Biochemist: Which surface of the target does this nanobody cover? The target is a DUF1330 domain-containing protein from Alphaproteobacteria.

Target sequence: MSVMQKHDLEKYAEYSAQGFVSLNGIECEVIVGEGIELLEGAPPGSSVVIIRFPDNDAAMRWYRSEAYQKAIPMRHAAADTAFVLHFTDNK

Starting nanobody: QVQLVESGGGLVQAGGSLRLSCAASGFTYPIVAVYWYRQAPGKEREWVAAISIRQSITRYADSVKGRFTISRDNAKNTVYLQMNSLKPEDTAVYYCNVFTSDEDDDVEKYWGQGTQVTVSA

Co-folded model of the target and the binder:
Amino acid sequence: MSVMQKHDLEKYAEYSAQGFVSLNGIECEVIVGEGIELLEGAPPGSSVVIIRFPDNDAAMRWYRSEAYQKAIPMRHAAADTAFVLHFTDNK
Amino acid sequence: QVQLVESGGGLVQAGGSLRLSCAASGFTYPIVAVYWYRQAPGKEREWVAAISIRQSITRYADSVKGRFTISRDNAKNTVYLQMNSLKPEDTAVYYCNVFTSDEDDDVEKYWGQGTQVTVSA
Repeated sequence: MSVMQKHDLEKYAEYSAQGFVSLNGIECEVIVGEGIELLEGAPPGSSVVIIRFPDNDAAMRWYRSEAYQKAIPMRHAAADTAFVLHFTDNK
Repeated sequence: QVQLVESGGGLVQAGGSLRLSCAASGFTYPIVAVYWYRQAPGKEREWVAAISIRQSITRYADSVKGRFTISRDNAKNTVYLQMNSLKPEDTAVYYCNVFTSDEDDDVEKYWGQGTQVTVSA
């Protein structure tokens, strides 16, 4: 799960495209949040992305993959990243 | 050879509709995402809409939400921007920006030449 504030939309487009390429051949579900409405607390940012993977190892292999790691500098150039979280779905 | 051709611009009265096309040819690798931008005279280029091809995720700038719809055809090489309820403030040159991957999983970007949209009062 990532939350960020974009400040360069053209550079963000490059990051986003590289991010989608890094997911090629990986089983996952991508959820992109827009129209964020603050109900309580401080605003997290204007952009939310959630990616669901089959297990923790799959998520960390993707995050640490060469294909995604080369996208991270693009994200830092295009947006202020509030956080990037990895967590387990606890049933 | 890679080619991007925007079309569908023109003159329309306020409240009218136009459908822009971004036709892509000559790409060796699949298109990853398509962005629409616009630039009015004397202003900075601004983002309008985007679609991720494989995930089918669409996104819109607040100023166009509910009025514009980005889509693609089944051939996957043409992306459309349906513009409804047009306002004079939508007057601009509209550009498509296409992203593809290469064999090393690096993205490459391509810009069209632009198509003029003019909305009269």

Structural biologist: Mainly a helical face running from Leu9 to Leu23, with the acidic Glu10 and Glu14 toward one end and the nonpolar Ala17, Phe20 and Val21 toward the other. The binder's CDR2 extends to Val30 and Val32 on a target strand, and its CDR3 reaches target Lys70. All the structures and outcomes we discuss are computed, not measured. Numbering is sequential along each chain and follows no antibody scheme.

Biochemist: Call the best design at each step the parent sequence. What does Y35M+D104W do to the starting one?

Structural biologist: Predicted affinity decreases sharply. In the parent, CDR1 Tyr35 rests against target Ala13, and CDR3 Asp104 makes a backbone hydrogen bond to target Lys70. The variant cannot be placed reliably on the target, so its contacts offer no explanation, and either mutation could be responsible.

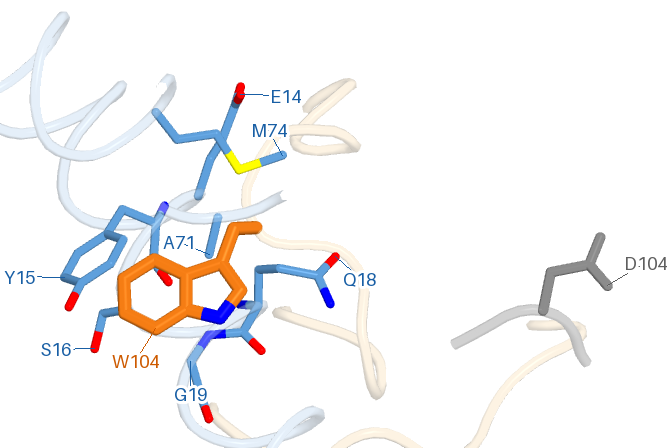
D104W laid onto the parent's pose, with the old side chain gray, the new one orange and target residues, including Tyr15, Gln18 and Met74, blue. Here and below, any dashes link polar atoms that lie close in one sampled model; the description keeps to bonds found in a majority of the models.

Biochemist: And Y35R+V107P?

Structural biologist: A large predicted loss, again without a trustworthy pose. CDR3 Val107 normally touches target Ala17 and Gln18, with a backbone hydrogen bond to the latter. Proline lacks an amide hydrogen and might disrupt that bond, while arginine at 35 would bring charge near target Ala13.

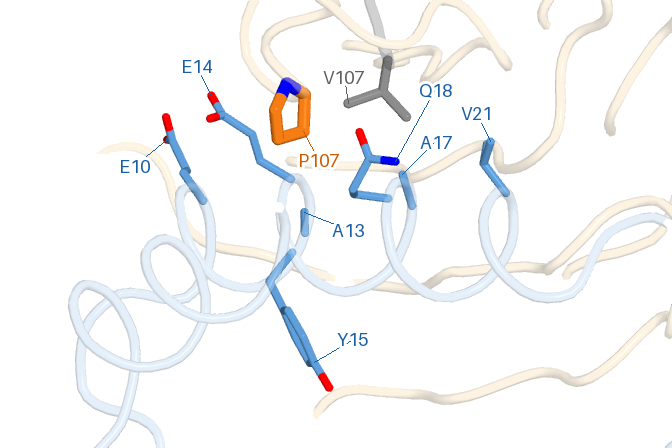
V107P laid onto the parent's pose, near target Ala17, Gln18 and Val21.

Biochemist: How does S52Q+D104V fare?

Structural biologist: Predicted binding is essentially unchanged. In CDR2, Gln52 keeps serine's contact with target Phe20 and adds a hydrogen bond to Ser16, while other contacts come and go. Binder Val104 retains the bond to target Lys70, which uses the backbone and so needs no acidic side chain.

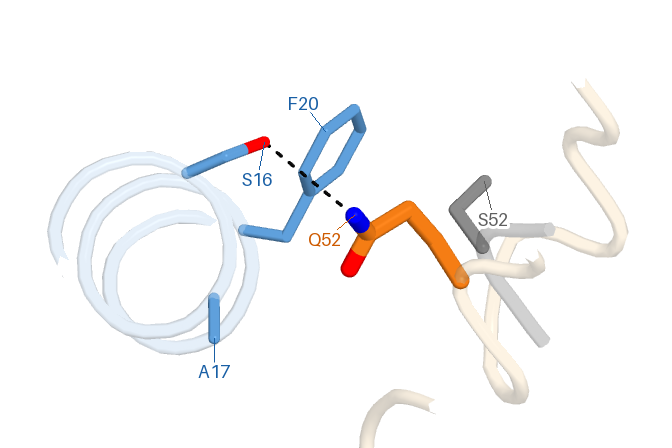
S52Q beside target Ser16, Ala17 and Phe20.

Biochemist: What about F99Y+S101M, both in CDR3?

Structural biologist: The pair is predicted to be neutral. Tyr99 covers target Ala13, Glu14 and Ala17 as phenylalanine does, and Met101 meets target Val21 as serine does. The larger side chains find no new partners, and the starting design remains the parent sequence.

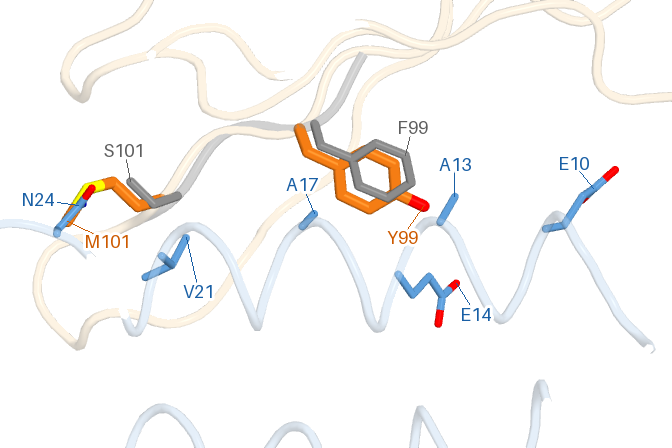
F99Y+S101M with target Ala13, Glu14, Ala17 and Val21.

Biochemist: What happens with S52I+Q55F+S101P+D106N?

Structural biologist: Predicted affinity increases, and this becomes the parent sequence. Where Gln55 touches only target Phe20, Phe55 also reaches Cys28 and Val30, and neighboring binder Arg54 gains hydrogen bonds to the target backbone at Leu23 and Ile26. Ile52 stays on target Phe20 and Pro101 on Val21, while Asn106 trades a salt bridge to Lys70 for a hydrogen bond. An aromatic ring covering a hydrophobic patch is a plausible cause, but no variant isolates it.

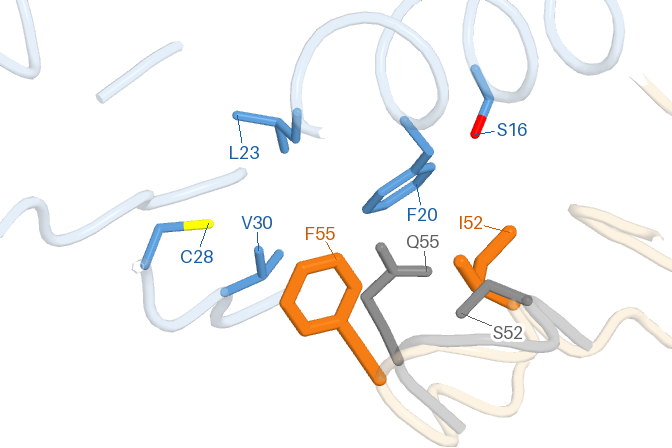
Q55F+S52I with target Phe20, Leu23, Cys28 and Val30.

Biochemist: And the reversion N106D on its own?

Structural biologist: The calculation is indifferent to it. Aspartate restores the salt bridge with target Lys70, which is apparently worth no more than the hydrogen bond, perhaps because water competes for the charges. Asn106 stays.

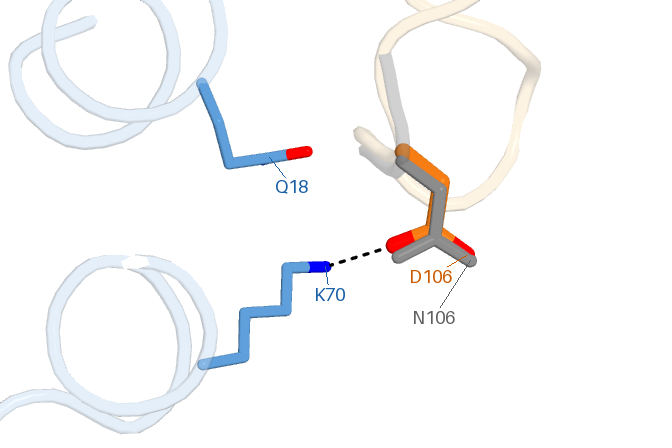
N106D near target Gln18 and Lys70.

Biochemist: What comes of I57L+D104S+D105Q+N106G?

Structural biologist: Predicted binding is about the same. CDR2 Leu57 keeps isoleucine's contact with target Val32 but loses Phe20 and Val30. Binder Gln105 leaves target Val21, and Gly106 only grazes Lys70. The backbone bonds from 104 and 105 survive, suggesting that this stretch relies on its main chain, though the contacts don't explain why the lost packing costs so little.

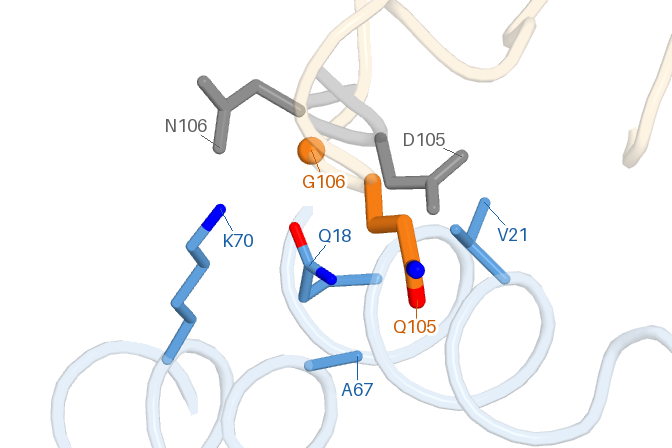
D105Q+N106G near target Gln18, Val21 and Lys70.

Biochemist: How about I57V+V107L?

Structural biologist: That variant is disfavored by the calculation. The shorter Val57 no longer reaches target Phe20 or Val30. Leu107 keeps its backbone bond but exchanges target Val21 for the charged Glu14. Since the previous variant tolerates the same lost contacts at 57, the bulk at 107 may contribute.

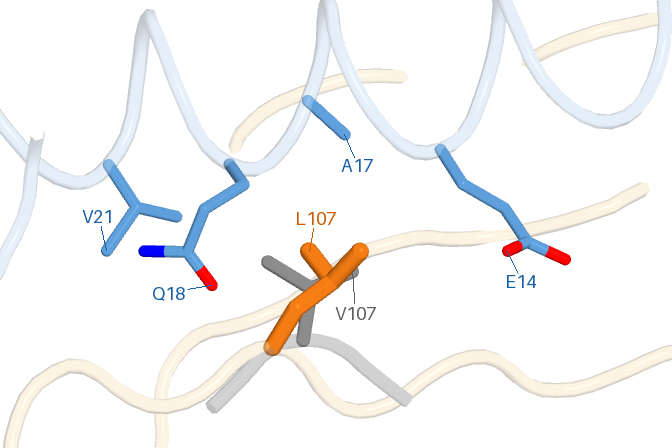
V107L with target Glu14, Ala17, Gln18 and Val21.

Biochemist: And F55W+I57A+D105T+N106H?

Structural biologist: Predicted binding is reduced. Trp55 adds contact with target Leu23 and a hydrogen bond to the backbone of Cys28, but Ala57 loses all of isoleucine's packing. In CDR3, Thr105 gives up target Val21, and neither His106 nor Asp104 bonds to Lys70. Those losses seem to outweigh anything the larger ring offers.

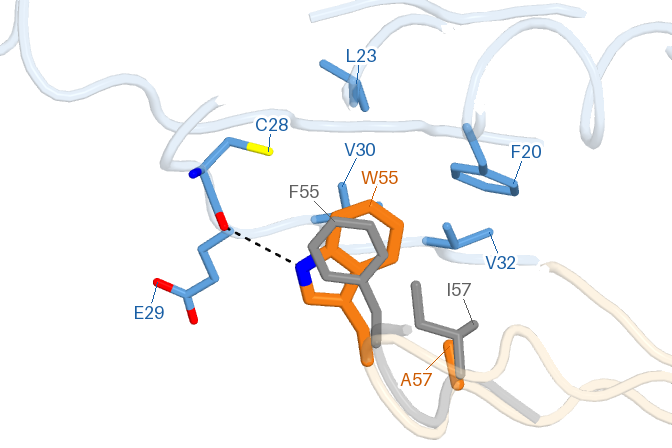
F55W+I57A with target Phe20, Leu23, Cys28, Val30 and Val32.

Biochemist: What does D105I+V107H do?

Structural biologist: It is predicted to be deleterious. Both positions lose their hold on the target, including their backbone bonds to Gln18. The binder shifts, and its framework Tyr37 and Arg45 part from target Glu10. Histidine may be too large to sit where valine does, though the two mutations aren't separated.

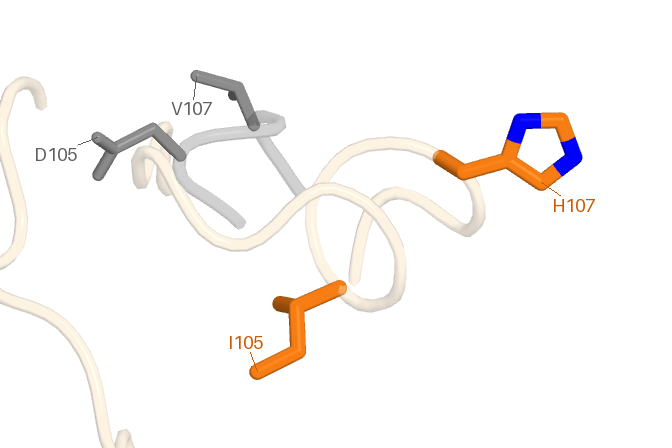
V107H+D105I, with the old binder laid onto the new pose and no target residue near enough to draw.

Biochemist: What is the result for I52L+R54N+I57L+F99W?

Structural biologist: Predicted affinity decreases steeply, and no dependable pose emerges. Asparagine may be too short to make Arg54's bonds to the target backbone, and tryptophan at 99 may crowd the helix around target Ala13 and Ala17. Both ideas rest only on the parent's contacts.

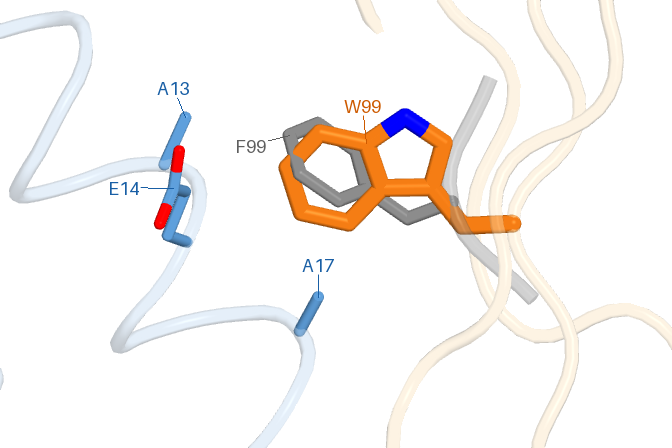
F99W beside target Ala13, Glu14 and Ala17.

Biochemist: And I52L+V107S?

Structural biologist: A predicted loss. Leu52 extends from target Phe20 onto Ser16 and Ala17, but Ser107 merely brushes Gln18, without valine's packing or backbone bond. A hydroxyl may be a poor match for this largely nonpolar spot.

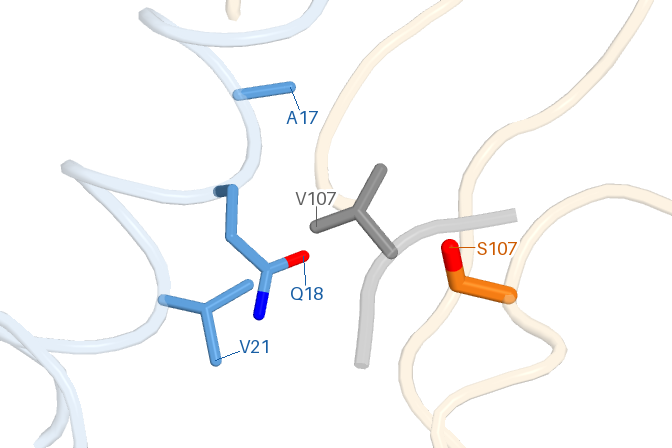
V107S near target Ala17, Gln18 and Val21.

Biochemist: What about V107A alone?

Structural biologist: Predicted binding is improved, so Ala107 joins the parent sequence. It gives up target Val21 but still lies against Ala17 and Gln18 and keeps the backbone bond. Elsewhere, binder Val32 gains contact with target Phe20. My inference is that a methyl group lets the loop settle against the helix while keeping the contact nonpolar.

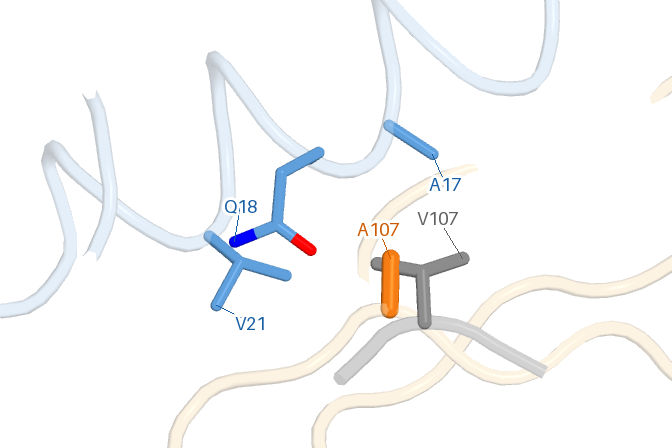
V107A near target Ala17, Gln18 and Val21.

Biochemist: How does S56D+T58K compare?

Structural biologist: It is predicted to be neutral. Neither CDR2 position has a lasting contact with the target before or after, so the new charges have no evident partner there.

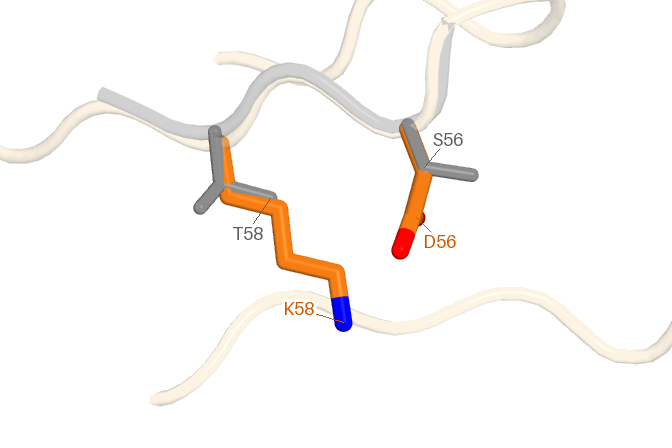
T58K+S56D, with no target residue close enough to show.

Biochemist: And V32Y in the binder's CDR1?

Structural biologist: It is strongly disfavored by the calculation. Like valine, tyrosine touches target Phe20 and Val21, and it even adds a hydrogen bond to the Phe20 backbone. The contacts don't account for the outcome; possibly the ring is too bulky for a site so close to the helix.

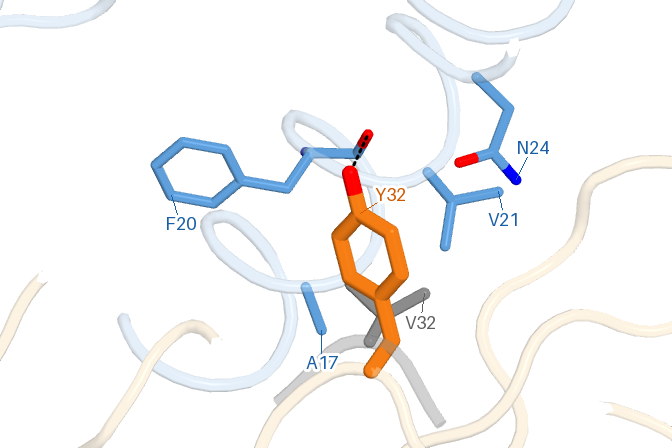
V32Y with target Ala17, Phe20, Val21 and Asn24.

Biochemist: What does S56D do by itself?

Structural biologist: Predicted binding is effectively unchanged. Aspartate, like serine, makes no persistent contact with the target, and the mutation isn't carried forward.

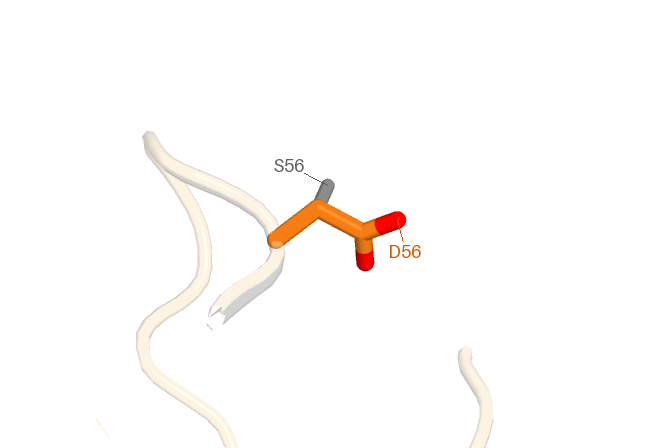
S56D, with no target residue within drawing range.

Biochemist: How about R59S+F99Y?

Structural biologist: A predicted gain, and both enter the parent sequence. CDR2 Arg59 touches target Val32 and forms a salt bridge with Glu34, but also sits near the positive Lys6. Ser59 only skims Glu34. Tyr99 keeps the contacts with target Glu14 and Ala17, and binder Tyr35 gains a hydrogen bond to the Ala17 backbone. Since F99Y is neutral alongside S101M, relief of charge repulsion is a reasonable guess, but R59S never appears alone.

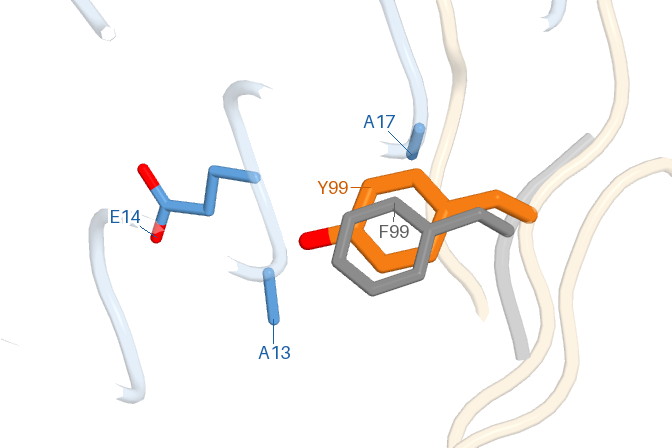
F99Y beside target Ala13, Glu14 and Ala17.

Biochemist: And I52F+I57P+Y99H+N106H?

Structural biologist: Predicted binding is greatly reduced. Phe52 spreads onto target Ala13, Ser16 and Ala17 while binder Phe55 loses Phe20, as though one ring displaces the other. Pro57 loses target Val30, His99 loses Glu14, and the salt bridge from binder Arg45 to Glu10 breaks. His106 preserves the contacts with target Lys70, so the trouble probably lies among the other mutations.

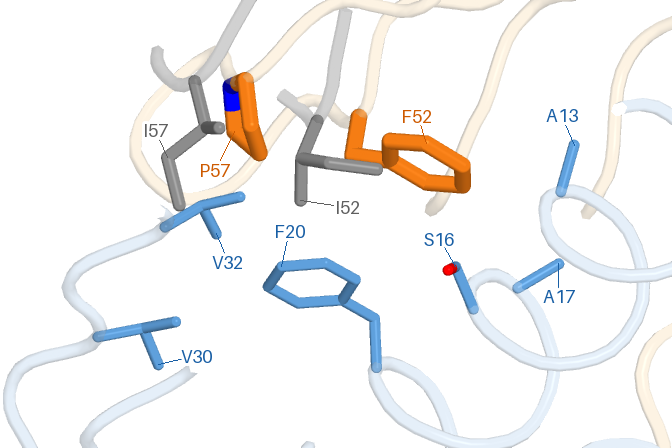
I52F+I57P with target Ala13, Ala17, Phe20, Val30 and Val32.

Biochemist: Which design comes out best overall?

Structural biologist: The one carrying S52I+Q55F+R59S+F99Y+S101P+D106N+V107A. It shows a large predicted gain over the start, and its interface is modelled with confidence.

Final sequence: QVQLVESGGGLVQAGGSLRLSCAASGFTYPIVAVYWYRQAPGKEREWVAAIIIRFSITSYADSVKGRFTISRDNAKNTVYLQMNSLKPEDTAVYYCNVYTPDEDDNAEKYWGQGTQVTVSA

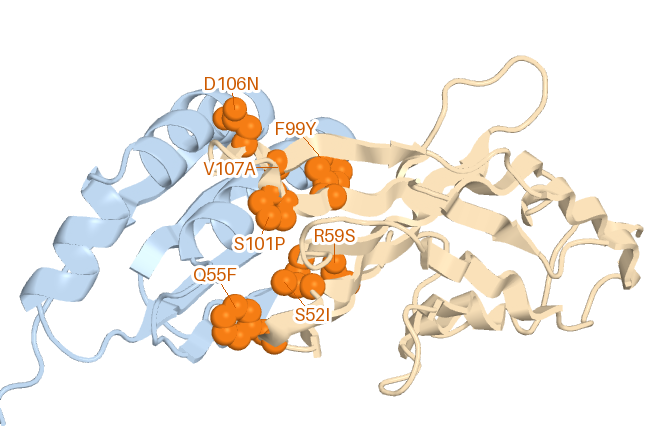
The whole final complex, with the target pale blue, the binder pale orange and the side chains that differ from the start as orange spheres.

Biochemist: So what does this target want from a binder?

Structural biologist: The predictions favor hydrophobic cover for target Phe20 and the adjoining strand, supplied by Ile52, Phe55 and Ile57, with Arg54 bonding to the target backbone nearby. Against the helix they favor compact nonpolar side chains, valine at binder position 32 and alanine at 107, along with the rings of Tyr35 and Tyr99. CDR3 holds target Gln18 and Lys70 largely through backbone bonds, so positions 104 to 106 need not be acidic. Binder Arg45 and Lys109 pair with target Glu10 and Glu14, whereas a small neutral residue at 59, near target Lys6, is favored in company with Tyr99.

The clearest thing to avoid is a large ring at binder position 32. Less certainly, because the mutations come in groups, the calculation disfavors bulky, polar or proline residues at 107, shrinking Ile57, replacing Tyr35 or Arg54, and tryptophan or histidine at 99. On this surface, extra contacts alone do not ensure higher predicted affinity.